# Nanobody substitutions against a DeoR family transcriptional regulator

The target is a DeoR family transcriptional regulator from unclassified Candidatus Arthromitus.

Target sequence: MQWYNYLFDKVVSILKISKKIINTRRGKILMEIQTSDKVFVNTLSKKLKVSPLTIRRDLQVLEDNGFIERFYGGAKFKNKNLYIKERKDYIDSIAKIASNYVEDNDIIFVNTSKITLKMLEYIHNKNVNVITNNANAILINNPNISVILTGGDLNTNKKSLTGELAVRTLNNIIATKCFLGCSGITTNGFTSIIPQEACVNECMIKRCIGNVFILAETSKIGRECNFLSGTINMINTLITDSSPSDELINIQKKGIKIIYSH

Starting nanobody, numbered sequentially along the chain: QVQLVESGGALVQPGGSLRLSCAASGFHFSINQFRWYRQAPGKEREWVAGISASESLTEYEDSVKGRFTISRDDARNTVYLQMNSLKPEDTAVYYCAKWAELPGAGPGWYWGQGTQVTVSS

In silico complex, binder last:
Amino acid sequence: MQWYNYLFDKVVSILKISKKIINTRRGKILMEIQTSDKVFVNTLSKKLKVSPLTIRRDLQVLEDNGFIERFYGGAKFKNKNLYIKERKDYIDSIAKIASNYVEDNDIIFVNTSKITLKMLEYIHNKNVNVITNNANAILINNPNISVILTGGDLNTNKKSLTGELAVRTLNNIIATKCFLGCSGITTNGFTSIIPQEACVNECMIKRCIGNVFILAETSKIGRECNFLSGTINMINTLITDSSPSDELINIQKKGIKIIYSH
Amino acid sequence: QVQLVESGGALVQPGGSLRLSCAASGFHFSINQFRWYRQAPGKEREWVAGISASESLTEYEDSVKGRFTISRDDARNTVYLQMNSLKPEDTAVYYCAKWAELPGAGPGWYWGQGTQVTVSS
């Protein structure tokens, strides 16, 4: 159930459709295609307890909106590679570019985000010390890195470590580079949904002597959440999969180097 | 009152060298880290180099590695940037910076007035 809702949120975001569709028959059809590549009218009719005619009508609406391609007896995503590529490509593309800025013998701070965690998988032919508050770092099997978890209070939903003990650990370390995900970035700075993560992020920046990278996908550009992690003058570089935009131009005018990942 | 005063900027030919100085006052110099930033005409300010407080750990932006050296003299409360093999793209106003909390602005990097470096053939 929780994993299904997570996947559906990604489908609606990538296809840029209303999340109100999640409770509809057509939303359920899209989820079946995501997990199975191809779906068939008779199978959908059984699963969703409606007539095959009703399913064919639903598939026609979805095809008319450009989400799927029908074939005899069934349907598939019009561009399955684009869907998987878009979801996988922006995390991978930002992470790959960010990993290129990591150098041998670096000591880096990495916060809790999918992109910053993925970056650790792309570090090759180097000896790197990683200090992170991301509890999911235990899942990374990369001989090129040595990981220190900050400790602190575990948020089991976010898998982040925060609080006084996390900050104390960071205050005893000097990093050469810092790689941070965010919940939003604007000309005012970058923000978090959770105040405890904002505190950790600020401490990582303060304890870094080198480049501070923000890794942010398109949906984070121009978004402002409740808790400021840092003002714009605290960061140096933004790596994003976004296309150039007025918001990105304004951020760049504040002195931020922008690297586009596509 | 925190003050950072940059000096040493000049007009030089490509391949030349300059040494910039940053005189610091109004705070405890030896416990602070410092950075150099630069801003080229019509471009955004960019980070150039950083130096730690007590251990002389240093870090450089990729385009200046091997050419620029940041250093500090705690006895003189001064930060230096030695710039060698200068290129036209190094033309900029150079700023020394430290971490501070400014009234009304909050925490961040605070920099001085800057010193102009011009590299032209």

All structures and binding effects described here are computed predictions, and none comes from an experiment.

## G50Y

Binder G50, in CDR2, has no side chain. What happens when it becomes tyrosine?

Result: The mutant scores below the starting design, which remains the baseline. Glycine only grazes target I209, and with tyrosine the nanobody cannot be placed reliably on the target. There may be too little room here for an aromatic ring.

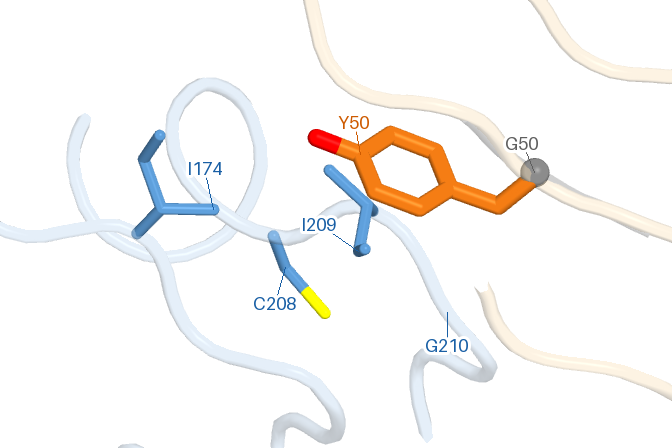
G50Y overlaid on the baseline pose near target I174, C208, I209 and G210, with the old residue gray, the new one orange and target residues blue. Throughout, dashed lines are the polar contacts of just the one model drawn; the description keeps to bonds found in a majority of the models.

## T58P

How does proline fare in place of binder T58, also in CDR2?

Result: The predicted effect is negative. Threonine makes only marginal contact with target I209, yet the mutant has no dependable binding orientation. Proline restricts the backbone and removes an amide hydrogen, so it may distort this stretch of the binder.

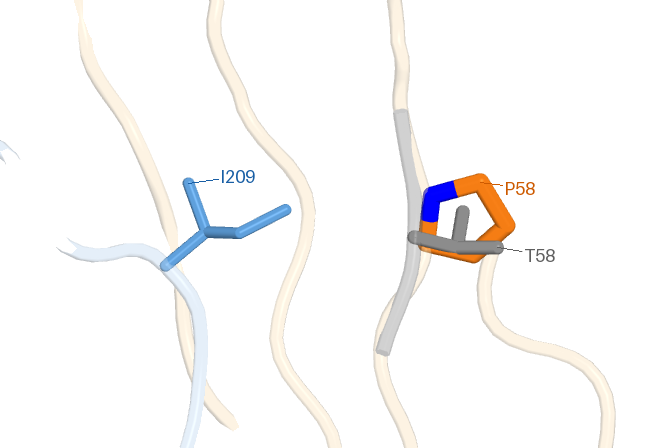
T58P overlaid on the baseline pose beside target I209.

## S52V

What follows when the small, polar S52 of the binder's CDR2 becomes valine?

Result: The substitution is expected to reduce affinity. Serine brushes target I174 and I209, which might seem inviting neighbors for valine, but the mutant's placement is uncertain. A branched side chain may fit poorly here.

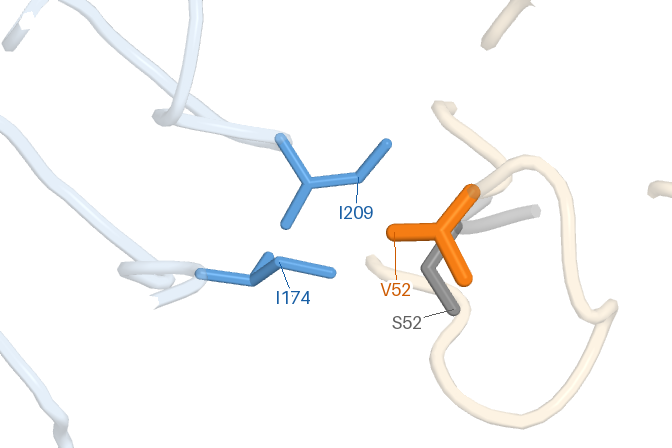
S52V with target I174 and I209.

## R35K

Does exchanging arginine for lysine matter at binder position 35 in CDR1, given that both are positive?

Result: The mutant scores far above the baseline and replaces it. Like arginine, lysine forms hydrogen bonds with the backbone of target C208 and G210, and it also rests against target I209. Elsewhere, binder E44 gains contact with target K257, and binder W99 with target E202. The compact amine probably fits this loop better than arginine's broad tip, while still serving its backbone carbonyls.

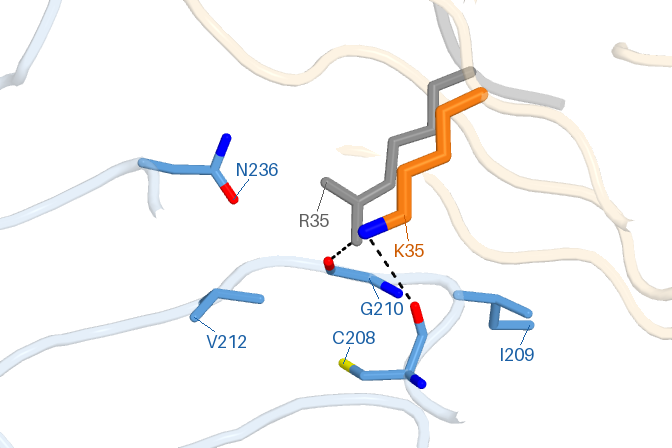
R35K with target C208, I209, G210, V212 and N236.

## Y110K

With K35 in place, what does lysine do at the binder's aromatic CDR3 residue Y110?

Result: It is expected to enhance affinity, and K110 joins K35 in the baseline. Tyrosine only skims target N233, and lysine has no lasting target contact. Binder E44 meanwhile gains target K254, but loses its contacts with target Q252 and K257, including a hydrogen bond to Q252. These shifts do not clearly explain the gain.

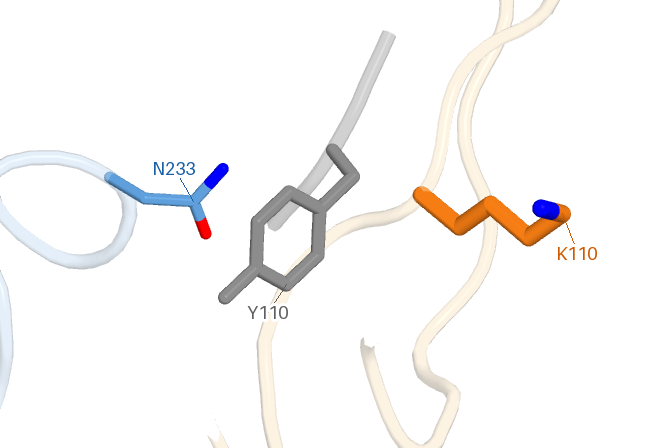
Y110K with target N233.

## P107R

Binder P107 lies in CDR3. What is the effect of a long, positively charged arginine there?

Result: The predicted effect is negative. Proline leans on target E202, whereas arginine forms a salt bridge with it, and binder E101 gains another with target K206. However, the backbone hydrogen bond from binder W109 to target N233 disappears. Proline may hold CDR3 in a shape that is worth more than the added charge pairs.

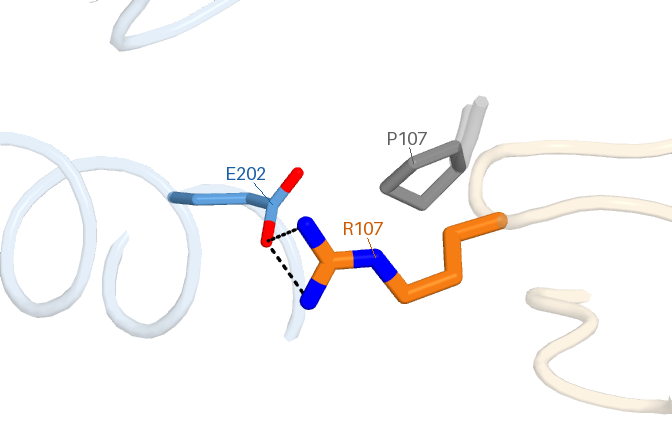
P107R with target E202.

## S52V alongside K35 and K110

How does valine at binder position 52 behave now that the baseline carries K35 and K110?

Result: This mutant scores far below the baseline. Valine now settles against target I174 and I209, which serine touches only lightly. More hydrophobic contact is evidently not enough, perhaps because the extra bulk keeps neighboring binder residues from seating well.

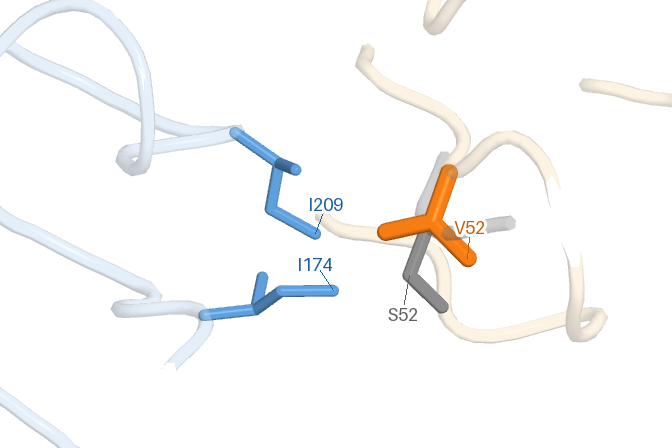
S52V in the nanobody carrying K35 and K110, with target I174 and I209.

## S52R

What if binder S52 becomes arginine, which is flexible and charged?

Result: A large loss of affinity is predicted. Serine's light contacts with target I174 and I209 give way to a complex with no reliable arrangement. Valine and arginine differ in chemistry but are both larger than serine, which suggests a size limit.

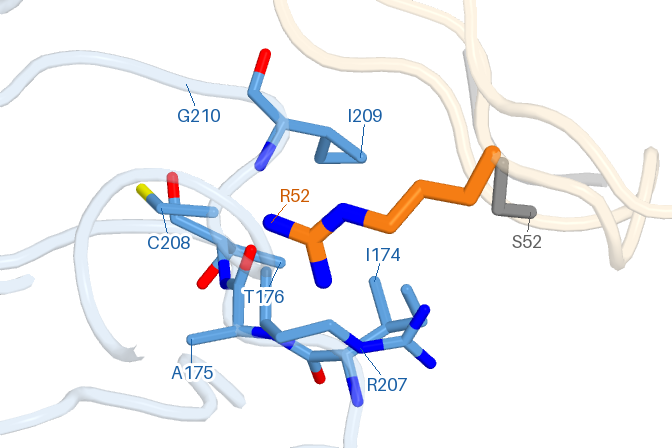
S52R overlaid on the baseline pose among target residues including I174, T176, R207 and I209.

## E59S

What comes of shortening the binder's acidic CDR2 residue E59 to neutral serine?

Result: The predicted effect is neutral, and the baseline keeps E59. Glutamate forms a salt bridge with target K177 and lies against target T176, I209 and G210, but it also sits near the target's acidic E103 and D106. Serine retains only the I209 contact. Relief from repulsion may roughly cancel the lost attraction.

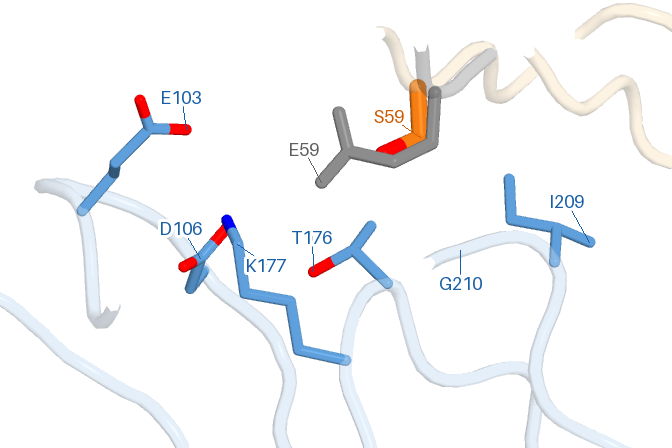
E59S with target E103, D106, T176, K177, I209 and G210.

## K35D

How does the design respond when aspartate reverses the charge of binder K35?

Result: The substitution is expected to reduce affinity sharply. In this baseline, lysine donates a hydrogen bond to the backbone of target C208 and contacts target I209. With aspartate, no convincing complex emerges. A short, negative side chain cannot donate that bond and probably repels the carbonyl oxygens.

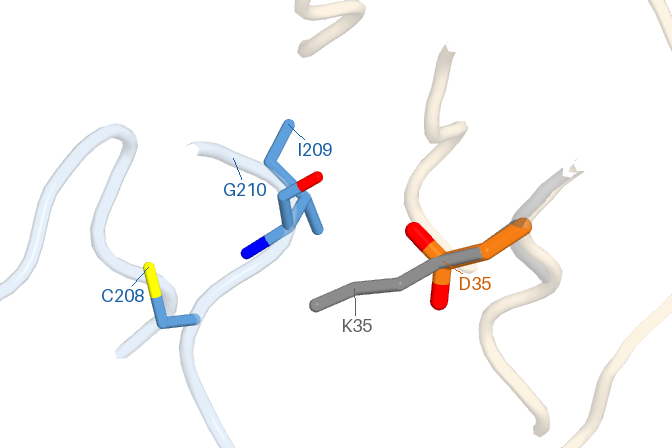
K35D overlaid on the baseline pose beside target C208, I209 and G210.

## G50K

Lysine is slimmer and more flexible than tyrosine. How does it fare in place of binder G50?

Result: The predicted effect is strongly negative. Glycine sits just within reach of target I209, while the lysine mutant finds no well-defined position on the target. Together with G50Y, this suggests that large side chains obstruct a close approach to the target loop.

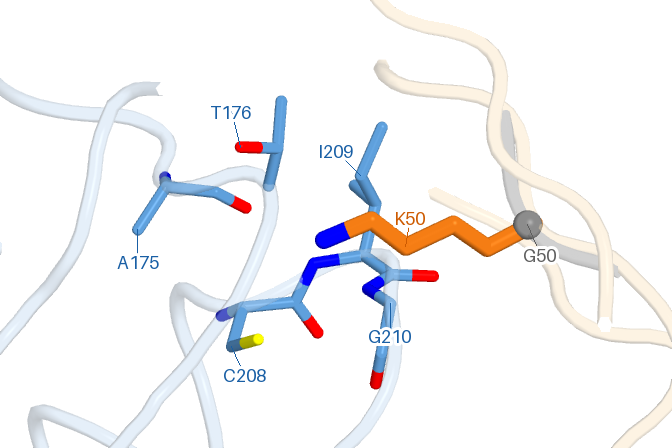
G50K overlaid on the baseline pose near target A175, T176, C208, I209 and G210.

## W99Q

What happens when the binder's CDR3 tryptophan W99 gives way to the smaller, polar glutamine?

Result: The mutant scores far below the baseline. Tryptophan spreads across target E202, I205, K206 and M234, all in helices, whereas glutamine reaches only K206. Binder W109 picks up target M234 but loses its backbone hydrogen bond to target N233. The broad ring probably covers nonpolar surface, including the carbon stems of charged residues, that glutamine cannot.

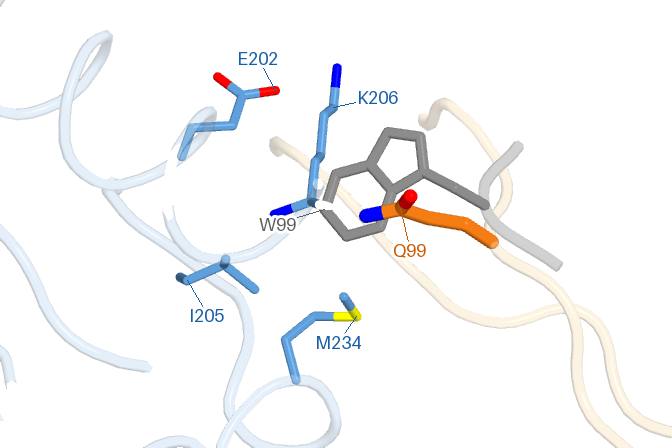
W99Q with target E202, I205, K206 and M234.

## L57F

Binder L57 in CDR2 is already hydrophobic. What does making it phenylalanine do?

Result: It is expected to reduce affinity. Leucine rests on target I174, while phenylalanine leaves that partner for target I107 and I209. Since all of these partners are isoleucines, the difference probably lies in shape and fit.

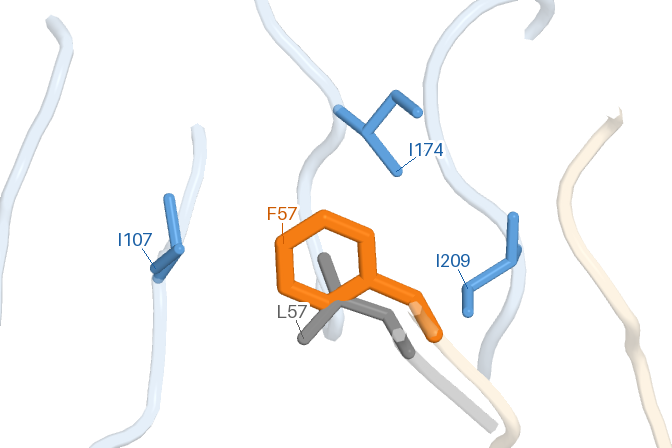
L57F with target I107, I174 and I209.

## P107Q

How does uncharged glutamine compare with proline at binder position 107?

Result: The mutant scores below the baseline. Proline's contact with target E202 dwindles to a glancing one. Both glutamine and arginine fall short, which fits the idea that proline's rigidity helps shape CDR3.

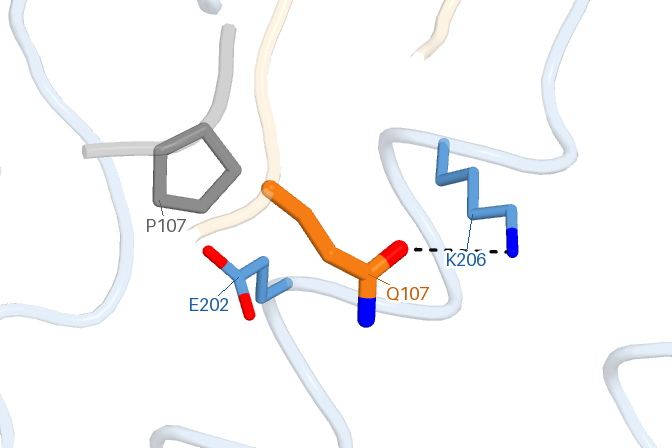
P107Q with target E202 and K206.

## Q33N

Asparagine keeps glutamine's amide on a side chain one carbon shorter. What does that change at binder Q33 in CDR1?

Result: The predicted effect is positive, and N33 enters the baseline. Asparagine stays against target I209 but gives up glutamine's hydrogen bond to the backbone of target K206. Binder K35 regains its bond to the backbone of target G210, which the preceding baseline lacks. The shorter side chain may let that lysine sit more favorably.

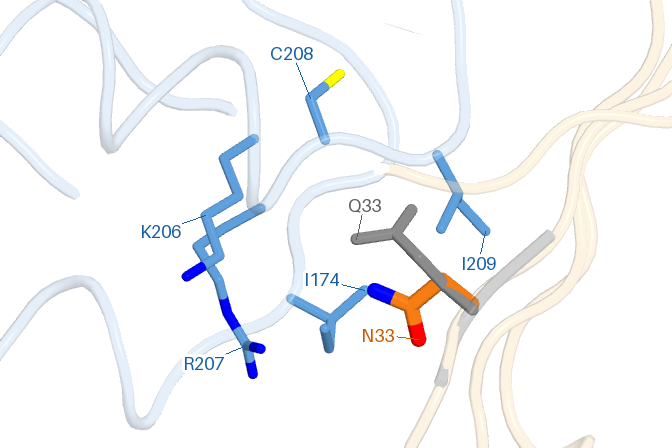
Q33N with target I174, K206, R207, C208 and I209.

## P107R alongside N33

With N33 in the baseline, what does arginine do at binder position 107?

Result: It is again expected to reduce affinity. Proline here only brushes target E202 and M234. Arginine lies against E202 and forms a salt bridge with it, and binder E101 pairs with target K206. As before, binder W109 loses its backbone hydrogen bond to target N233, suggesting a cost in loop shape.

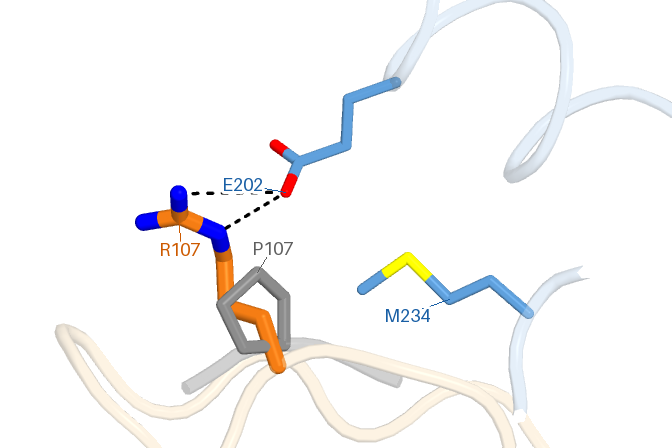
P107R in the nanobody carrying N33, with target E202 and M234.

## A105G

What is the effect of removing the methyl group of binder A105 in CDR3, leaving glycine?

Result: The mutant scores about level with the baseline, which keeps A105. Neither residue makes a persistent target contact, so there is probably little to gain or lose.

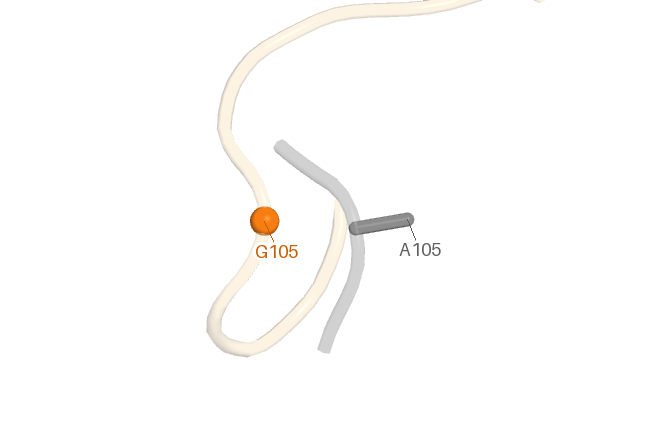
A105G, with no target residue near enough to be drawn.

## The design with Q33N, R35K and Y110K

The best design overall carries these three substitutions and is predicted to bind far better than the starting nanobody, with a confidently modelled interface.

Final sequence: QVQLVESGGALVQPGGSLRLSCAASGFHFSINNFKWYRQAPGKEREWVAGISASESLTEYEDSVKGRFTISRDDARNTVYLQMNSLKPEDTAVYYCAKWAELPGAGPGWKWGQGTQVTVSS

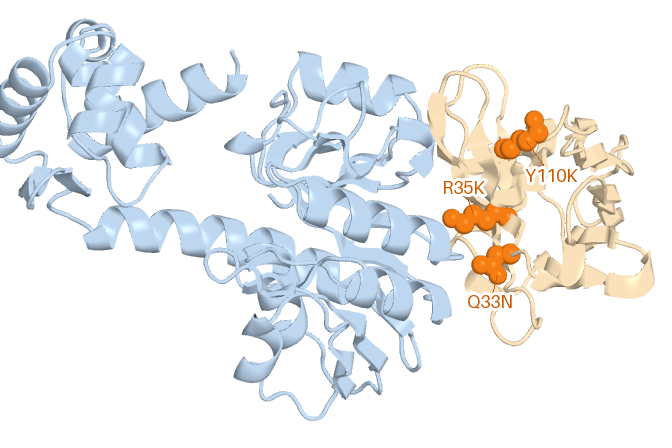
The whole final complex, with the target pale blue, the binder pale orange and the side chains from Q33N, R35K and Y110K as orange spheres.

## What this target wants from a binder

The predictions favor a close fit around the target loop from C208 to G210. On the binder, that means lysine at 35 to donate hydrogen bonds to the loop's backbone and a short amide at 33, with small residues at 50 and 52. Leucine at 57 suits the adjacent target I174. Binder W47 also contacts the loop and binder K65 pairs with target E103, though no mutant tests either.

At the target's helical patch around I205, K206 and M234, the predictions favor a broad aromatic side chain at binder position 99, with proline kept at 107. Lysine is preferred to tyrosine at binder position 110 for unclear reasons, while 59 tolerates serine and 105 tolerates glycine.

The binder changes to avoid are added bulk at 50 or 52, negative charge at 35, phenylalanine at 57, proline at 58 and glutamine at 99. Replacing proline at 107 is also disfavored, even when the model gains salt bridges in exchange.